User: The target is the phage gp6-like head-tail connector protein from Corynebacterium.

Target sequence: MKIILADLESWLDIRLTGNERDVAESIIEAVNVTVTKWHGDPDTWEKRFHTGAVMLAAHLWHRRGTPGGVTAFGDEGRLYVQKHDPQAAMLLGLGGWTIPRVG

Starting minibinder: SMKEVAREIIKKLKEFLEKGEYTKEDALEVADKAADVVFAAKGKNKKKLAKSVLNLYVLADNPDDPSKEILKEAIKDFEEYLKQ

Here is the predicted structure of the unmutated complex.
Amino acid sequence: MKIILADLESWLDIRLTGNERDVAESIIEAVNVTVTKWHGDPDTWEKRFHTGAVMLAAHLWHRRGTPGGVTAFGDEGRLYVQKHDPQAAMLLGLGGWTIPRVG
Amino acid sequence: SMKEVAREIIKKLKEFLEKGEYTKEDALEVADKAADVVFAAKGKNKKKLAKSVLNLYVLADNPDDPSKEILKEAIKDFEEYLKQ
């Protein structure tokens, strides 16, 4: 099942309104598209994928104001999540809980 | 209530530990319910329970190599949640 604003609000334990809600909804839409690309139809997702998607959305929410931010949504999105959010990566089935070595 | 769900989780995990075995399906059901409890938890408890949930999915993915350490630590973490 796709993630929704209420899922993110519950995870963050906050209520999102105004501009913050708009940003969060943009992040949620992008996460749903990306996880659909990885795992197919949201109606068939394992529950762990839904939880991992909420965690990823929260991760991106916390970094929303960072200039030149890193996108989890490009061709290297799996690697980004493995490196920067290994708990979400594990739930999303993107690899082990160990961070890949660089170099 | 989420506390009642946590009690069910603890009961099932203790059964797994006592029997020394579980099916993937039964362990997945416990892990999925544990994820629901994490959404209800707050602050430091949420982070600790999230780690337990990750380990419970590892447990579920490895029914042929059950980890007593994962079971014991998860039971402890959910018992602490009940005290909140």

All structures and outcomes here are model predictions, and none has been checked by experiment.

Round 1 is Lys46Trp in the binder. What happens?

Advisor: Lys46, on the binder's third helix, rests against the target's Trp11. With tryptophan there, the design underperforms the parent by a wide margin in silico. No reliable binding arrangement emerges, so there are no new contacts to examine. A rigid ring may fit poorly where the flexible lysine lies. The starting design remains the parent.

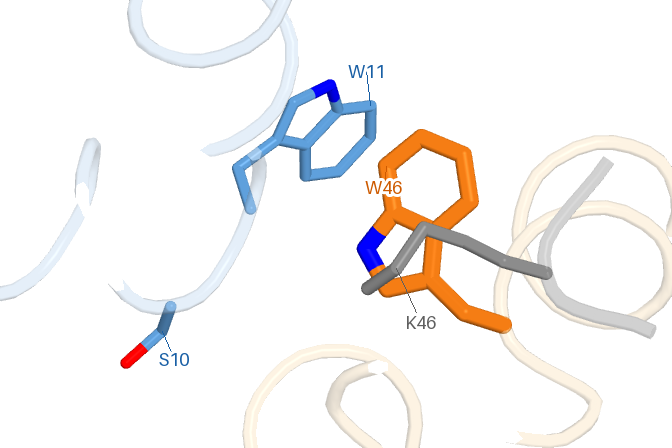
Lys46Trp near the target's Ser10 and Trp11; in all close-ups the old side chain is gray, the new one orange and the target's residues blue. Dashes in these pictures mark polar contacts in a single prediction; the text goes by what most predictions agree on, which may be fewer bonds.

User: What about Asp32Ser/Lys46Glu in round 2?

Advisor: Asp32, on the binder's second helix, touches the target's Lys47, while Lys46 meets the target's Trp11. Computed binding goes down sharply, and the pair is dropped. The model cannot place this variant with confidence. Removing an acid beside a target lysine could hurt, as could reversing the charge at position 46.

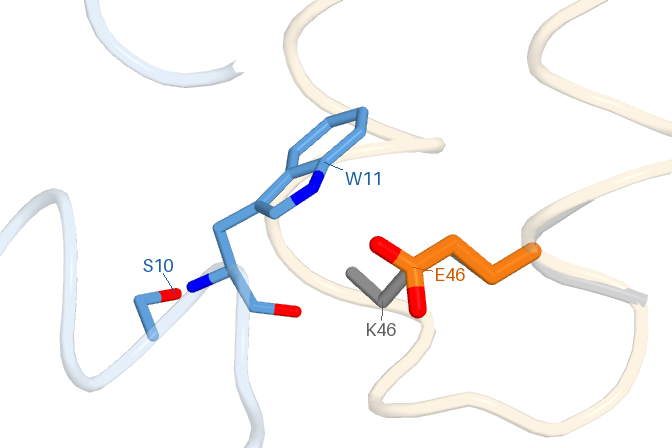
Lys46Glu beside the target's Ser10 and Trp11, with the variant overlaid on the parent's pose.

User: Round 3 tries Asp36Arg/Lys46Gln. How does it fare?

Advisor: The binder's Asp36 forms a salt bridge with the target's Lys47, and Lys46 lies along the target's Trp11. The combination is computed to be strongly unfavorable, so the parent stays. The docking is again uncertain. Arginine could repel the lysine that aspartate attracts, but that effect cannot be separated from the loss of Lys46.

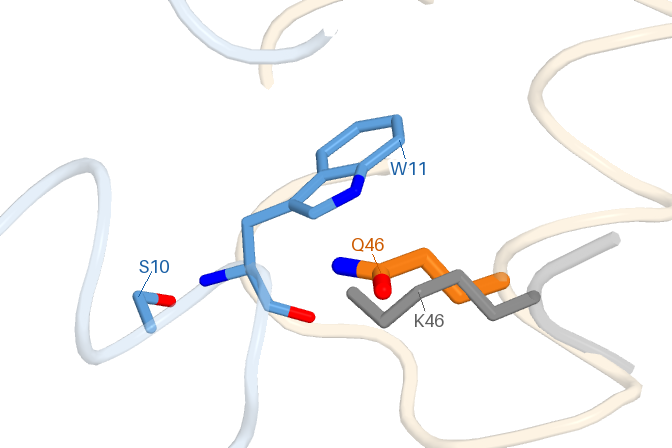
Lys46Gln with the target's Ser10 and Trp11.

User: And Lys46Ala/Leu54Ala in round 4?

Advisor: Besides Lys46 at the target's Trp11, this involves Leu54, which sits on the third helix against the target's Gln87, Met90 and Leu91. The variant badly underperforms in silico and is set aside. It has no dependable predicted placement, perhaps because two methyl groups offer too little surface to replace the longer side chains.

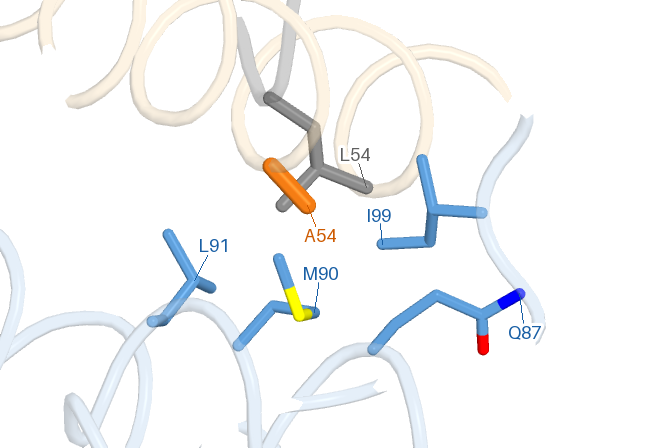
Leu54Ala with the target's Gln87, Met90, Leu91 and Ile99.

User: Round 5 is Lys46Phe/Tyr57Trp. What is the prediction?

Advisor: Lys46 contacts the target's Trp11, and Tyr57, further along the same binder helix, leans on the target's Arg48 and Leu91. Computed binding falls steeply, leaving the parent unchanged. The model settles on no convincing complex. Either ring might be awkward to accommodate, although every variant so far replaces Lys46, making that a shared suspect.

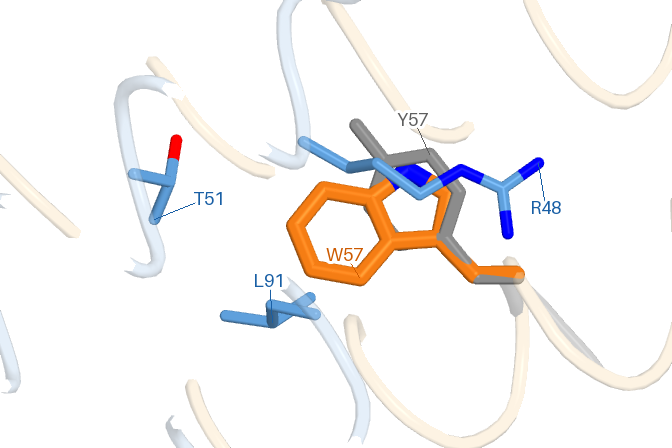
Tyr57Trp near the target's Arg48, Thr51 and Leu91, with the variant overlaid on the parent's pose.

User: What does Lys42Ser/Asp61Tyr do in round 6?

Advisor: Both original residues make salt bridges: Lys42, in a binder loop, with the target's Asp13, and Asp61, on the third helix, with the target's Arg48. The pair is computed to be highly unfavorable and is not kept. Ser42 only grazes Asp13, while Tyr61 hydrogen-bonds to Arg48 and touches both it and the target's Ile99. These neutral contacts apparently cannot make up for two lost charge pairs.

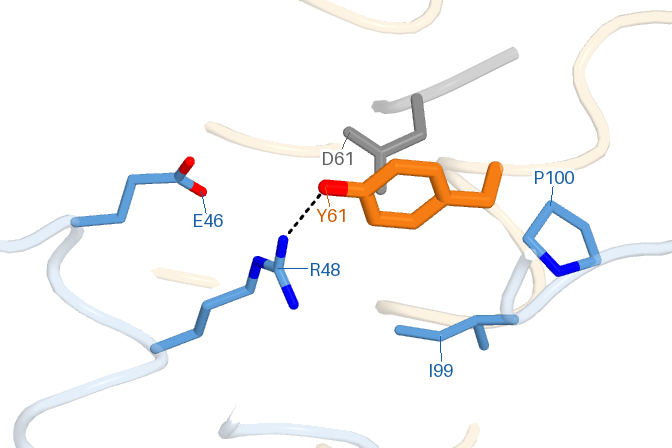
Asp61Tyr with the target's Glu46, Arg48, Ile99 and Pro100.

User: How about Leu54Ala/Tyr57Val in round 7?

Advisor: Between them, the binder's Leu54 and Tyr57 cover the target's Arg48, Gln87, Met90 and Leu91. This design falls far below the parent in silico and is discarded. Ala54 retains only Gln87 and Val57 only Arg48, though the binder's Lys51 now also reaches Gln87. Neither smaller residue covers Met90 or Leu91, so lost hydrophobic burial is a likely cause.

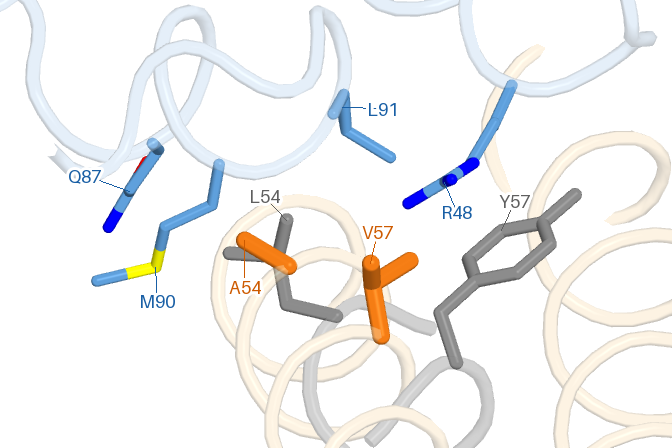
Leu54Ala/Tyr57Val with the target's Arg48, Gln87, Met90 and Leu91.

User: Round 8 is Leu54Ile. What happens there?

Advisor: The binder's Leu54 nestles against the target's Gln87, Met90 and Leu91. Computed binding goes up, and this variant becomes the parent. Ile54 touches the same three residues, so the contacts alone do not explain the gain. Isoleucine keeps leucine's size and hydrophobicity but branches nearer the backbone, which may suit this surface better.

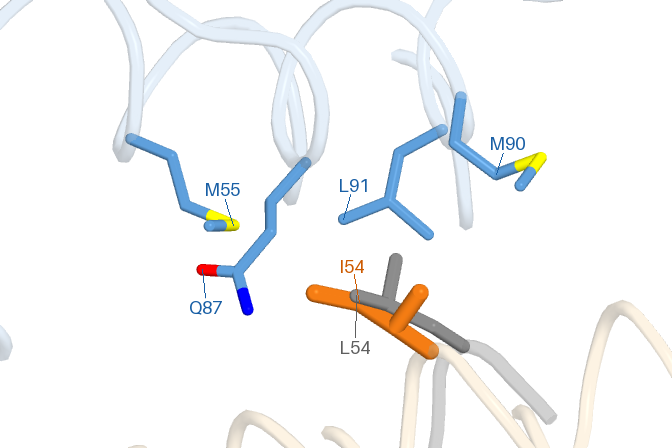
Leu54Ile with the target's Met55, Gln87, Met90 and Leu91.

User: What comes of Leu28Lys/Val58Ala in round 9?

Advisor: Leu28, on the binder's second helix, only brushes the target's Arg48, and Val58, on the third, does the same with the target's Met90. Computed binding is essentially unchanged, so the Ile54 parent stays.

Lys28 forms a salt bridge with the target's Glu46, and Ala58 meets the target's Trp97 and Ile99. The binder's Ile54 trades Met90 for Trp97, while its Tyr57 picks up Met90 and its Asn62 reaches Ile99. Extra contacts need not bring a net benefit.

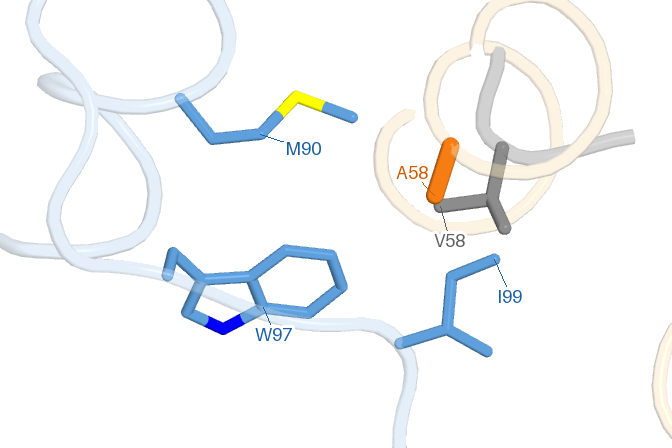
Val58Ala with the target's Met90, Trp97 and Ile99.

User: And Lys46Leu in round 10?

Advisor: In this parent, Lys46 hydrogen-bonds to the backbone of the target's Ser10 and lies against its Trp11. The edit is computed to be very unfavorable and is rejected. Leu46 merely skims the target's Ser10, Trp11 and Asp13. The binder's Phe39 also loses a backbone hydrogen bond to Ser10, and its Ile54 leaves the target's Met90 and Leu91. Leucine's side chain cannot donate a hydrogen bond, so this parent seems to lose an anchor that steadies distant contacts too.

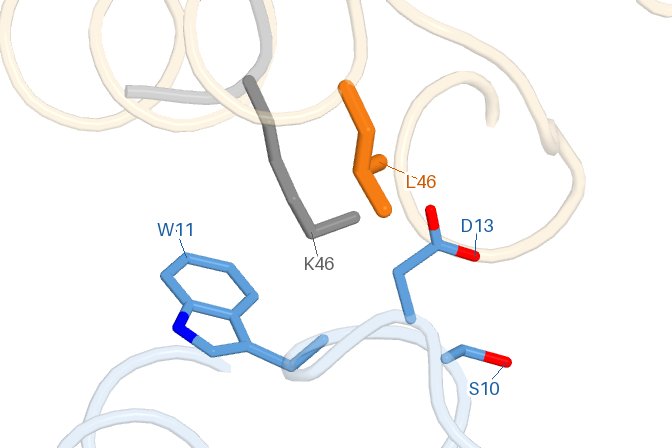
Lys46Leu with the target's Ser10, Trp11 and Asp13.

User: Round 11 pairs Ile54Thr/Asp61Glu. What is the result?

Advisor: The binder's Ile54 touches the target's Gln87, Met90 and Leu91, and its Asp61 pairs with the target's Arg48. Computed binding drops heavily, and the parent holds. Glu61 preserves the salt bridge, while Thr54 keeps Gln87 and Met90 but loses Leu91. A smaller, polar residue on a greasy patch is the likelier problem, though the longer acid may contribute.

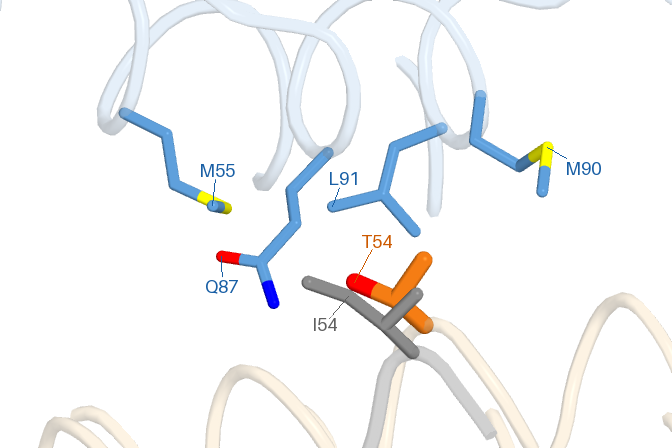
Ile54Thr with the target's Met55, Gln87, Met90 and Leu91.

User: What about Val58Ala alone in round 12?

Advisor: The binder's Val58 has just a glancing contact with the target's Met90. The variant performs about as well as the parent in silico and is not carried forward. Ala58 lightly touches the target's Met90 and Trp97, suggesting that valine's extra bulk contributes little here.

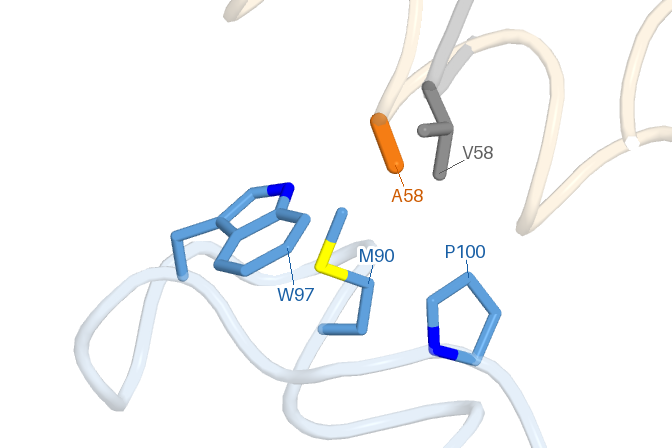
Val58Ala with the target's Met90, Trp97 and Pro100.

User: Round 13 is Ala35Arg. How does that go?

Advisor: Ala35, on the binder's second helix, sits at the edge of contact with the target's Lys47 and Thr51. Arginine is computed to be strongly unfavorable, so alanine stays.

Arg35 presses against the target's Lys47, His50 and Thr51 and hydrogen-bonds to the latter two, but it brings positive charge close to Lys47. Although the binder's Lys46 gains the target's Asp13, its Val38 loses Trp11 and its Ile54 loses Met90 and Leu91. Repulsion and bulk probably pry these hydrophobic contacts apart.

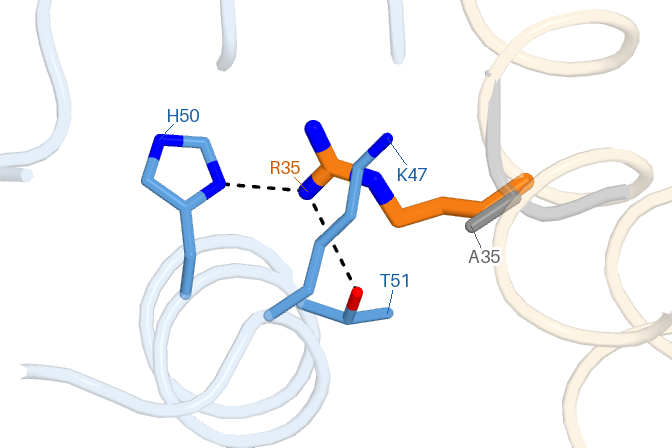
Ala35Arg with the target's Lys47, His50 and Thr51.

User: What does Lys46Leu/Val58Ala give in round 14?

Advisor: Lys46 engages the target's Ser10 backbone and Trp11, while Val58 skims the target's Met90. The pair underperforms in silico and is not adopted.

The binder sits differently, with Leu46 only near the target's Ser10 and Asp13, and Ala58 against its Met90, Trp97 and Ile99. The binder's Phe39 gains the target's His50, and its Ile54 exchanges Met90 and Leu91 for Trp11. The loss is milder than with Lys46Leu alone, so Ala58 may allow partial compensation for the missing anchor.

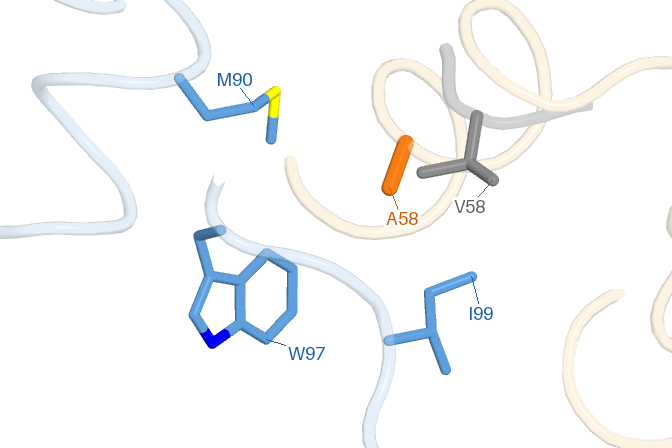
Val58Ala with the target's Met90, Trp97 and Ile99.

User: And Ala50Lys/Val58Ala in round 15?

Advisor: Ala50, on the binder's third helix, touches the target's Trp11, and Val58 grazes the target's Met90. Computed binding goes up substantially, making this the new parent.

Lys50 lies against Trp11 and hydrogen-bonds to its backbone, while Ala58 fits against the target's Trp97 and Ile99. The binder's Gly43 gains a backbone hydrogen bond to the target's Asp13, which Lys46 now touches too. The binder's Tyr57 reaches Met90, though its Ile54 gives up Met90 and Leu91.

Since Val58Ala alone is neutral, Lys50 probably drives the gain, possibly with help from Ala58. Lysine suits the spot because its hydrocarbon stem can cover a ring while its amine reaches a backbone carbonyl.

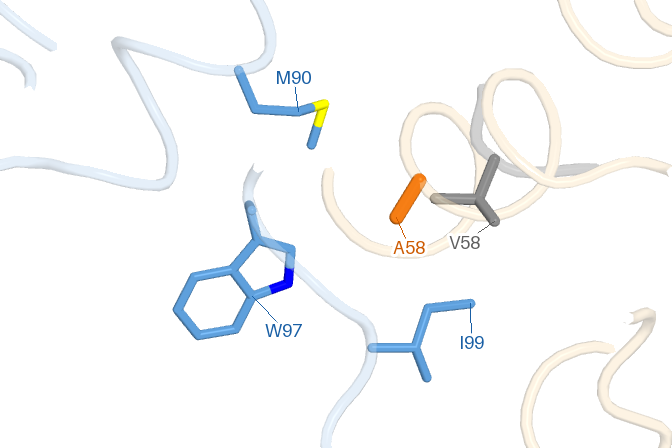
Val58Ala with the target's Met90, Trp97 and Ile99.

User: Round 16 tries Leu28Ile/Asp61Pro. What follows?

Advisor: The binder's Leu28 makes faint contact with the target's Arg48, and its Asp61 forms a salt bridge with that arginine. The pair is computed to be unfavorable, so the parent stands.

Ile28 has no consistent partner, and Pro61 touches the target's Trp97 instead of Arg48. Three other binder-to-target contacts disappear: Gly43 to Asp13, Tyr57 to Met90 and Ala58 to Ile99. Proline removes the charge and may distort the helix, making it the more plausible, though unproven, cause.

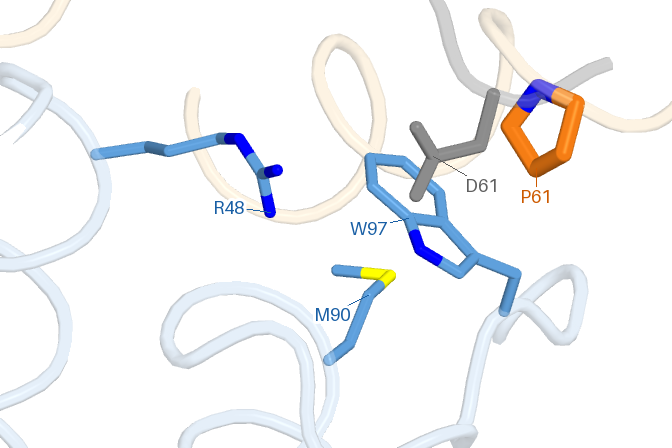
Asp61Pro with the target's Arg48, Met90 and Trp97.

User: How does Lys46Leu/Ser67Asn do in round 17?

Advisor: Lys46 currently hydrogen-bonds to the target's Ser10 backbone and touches its Trp11 and Asp13. Ser67, in a binder loop, has no lasting contact with the target. The variant outperforms the parent in silico, and both edits are kept.

Leu46 rests against Asp13, Asn67 lightly touches the target's Ile99 and Arg101, and the binder's Asn55 gains Ile99. Leu46 is unfavorable in earlier rounds, but Lys50 now holds the same target segment and may make the old anchor dispensable. Neither edit is tried alone on this parent, so the credit cannot be divided.

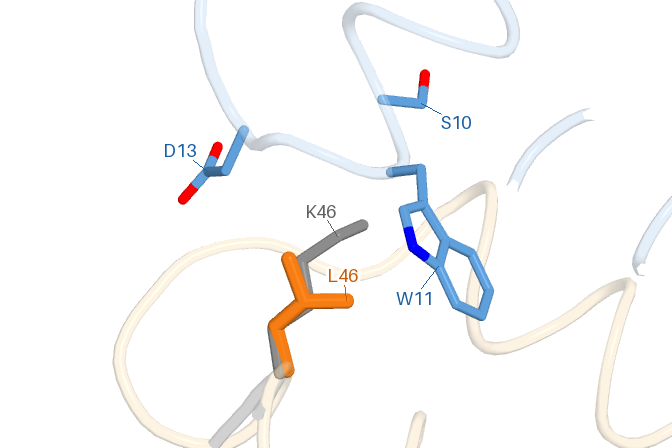
Lys46Leu with the target's Ser10, Trp11 and Asp13.

User: Which design is best overall?

Advisor: The round 17 design, carrying Lys46Leu/Ala50Lys/Leu54Ile/Val58Ala/Ser67Asn, far outperforms the start in silico and has a confidently predicted interface.

Final sequence: SMKEVAREIIKKLKEFLEKGEYTKEDALEVADKAADVVFAAKGKNLKKLKKSVINLYALADNPDDPNKEILKEAIKDFEEYLKQ

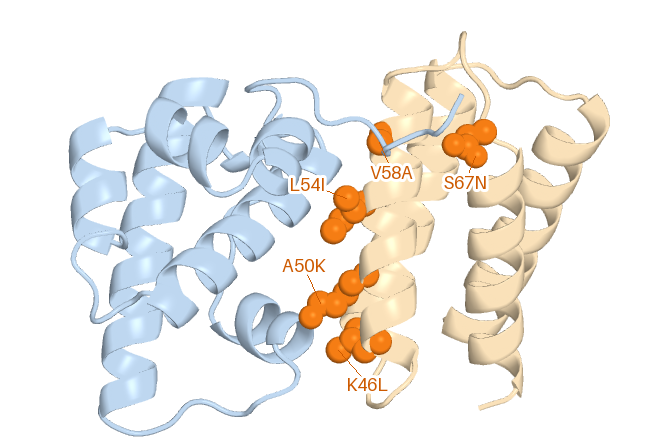
The final complex, with the target pale blue, the binder pale orange and the side chains that differ from the start as orange spheres.

User: What does this target want from a binder?

Advisor: The predictions favor covering the target's Trp11, here with the binder's Val38, Phe39 and Lys50, and hydrogen-bonding to the backbone nearby. Lysine at binder position 50 serves both purposes, with Gly43 adding a backbone bond to the target's Asp13. Without Lys50, every design that replaces Lys46 fares worse.

They also favor substantial hydrophobic side chains at binder positions 54 and 57. In the final model, Ile54 meets the target's Met55, Gln87 and Trp97, while Tyr57 covers its Arg48, Met90 and Leu91. Alanine suffices at binder position 58, beside the target's Trp97 and Ile99, and the binder's Asn55, Leu59 and Ile70 help surround that isoleucine.

The target's basic residues are matched by binder acids: Asp32 and Asp36 at Lys47, Asp61 at Arg48, and Asp65 at Arg101. The predictions argue against a bulky positive residue at binder position 35. Less certainly, since those edits come in pairs, they discourage small or polar residues at position 54, shrinking Tyr57, and giving up the acids that face the target's Lys47 and Arg48.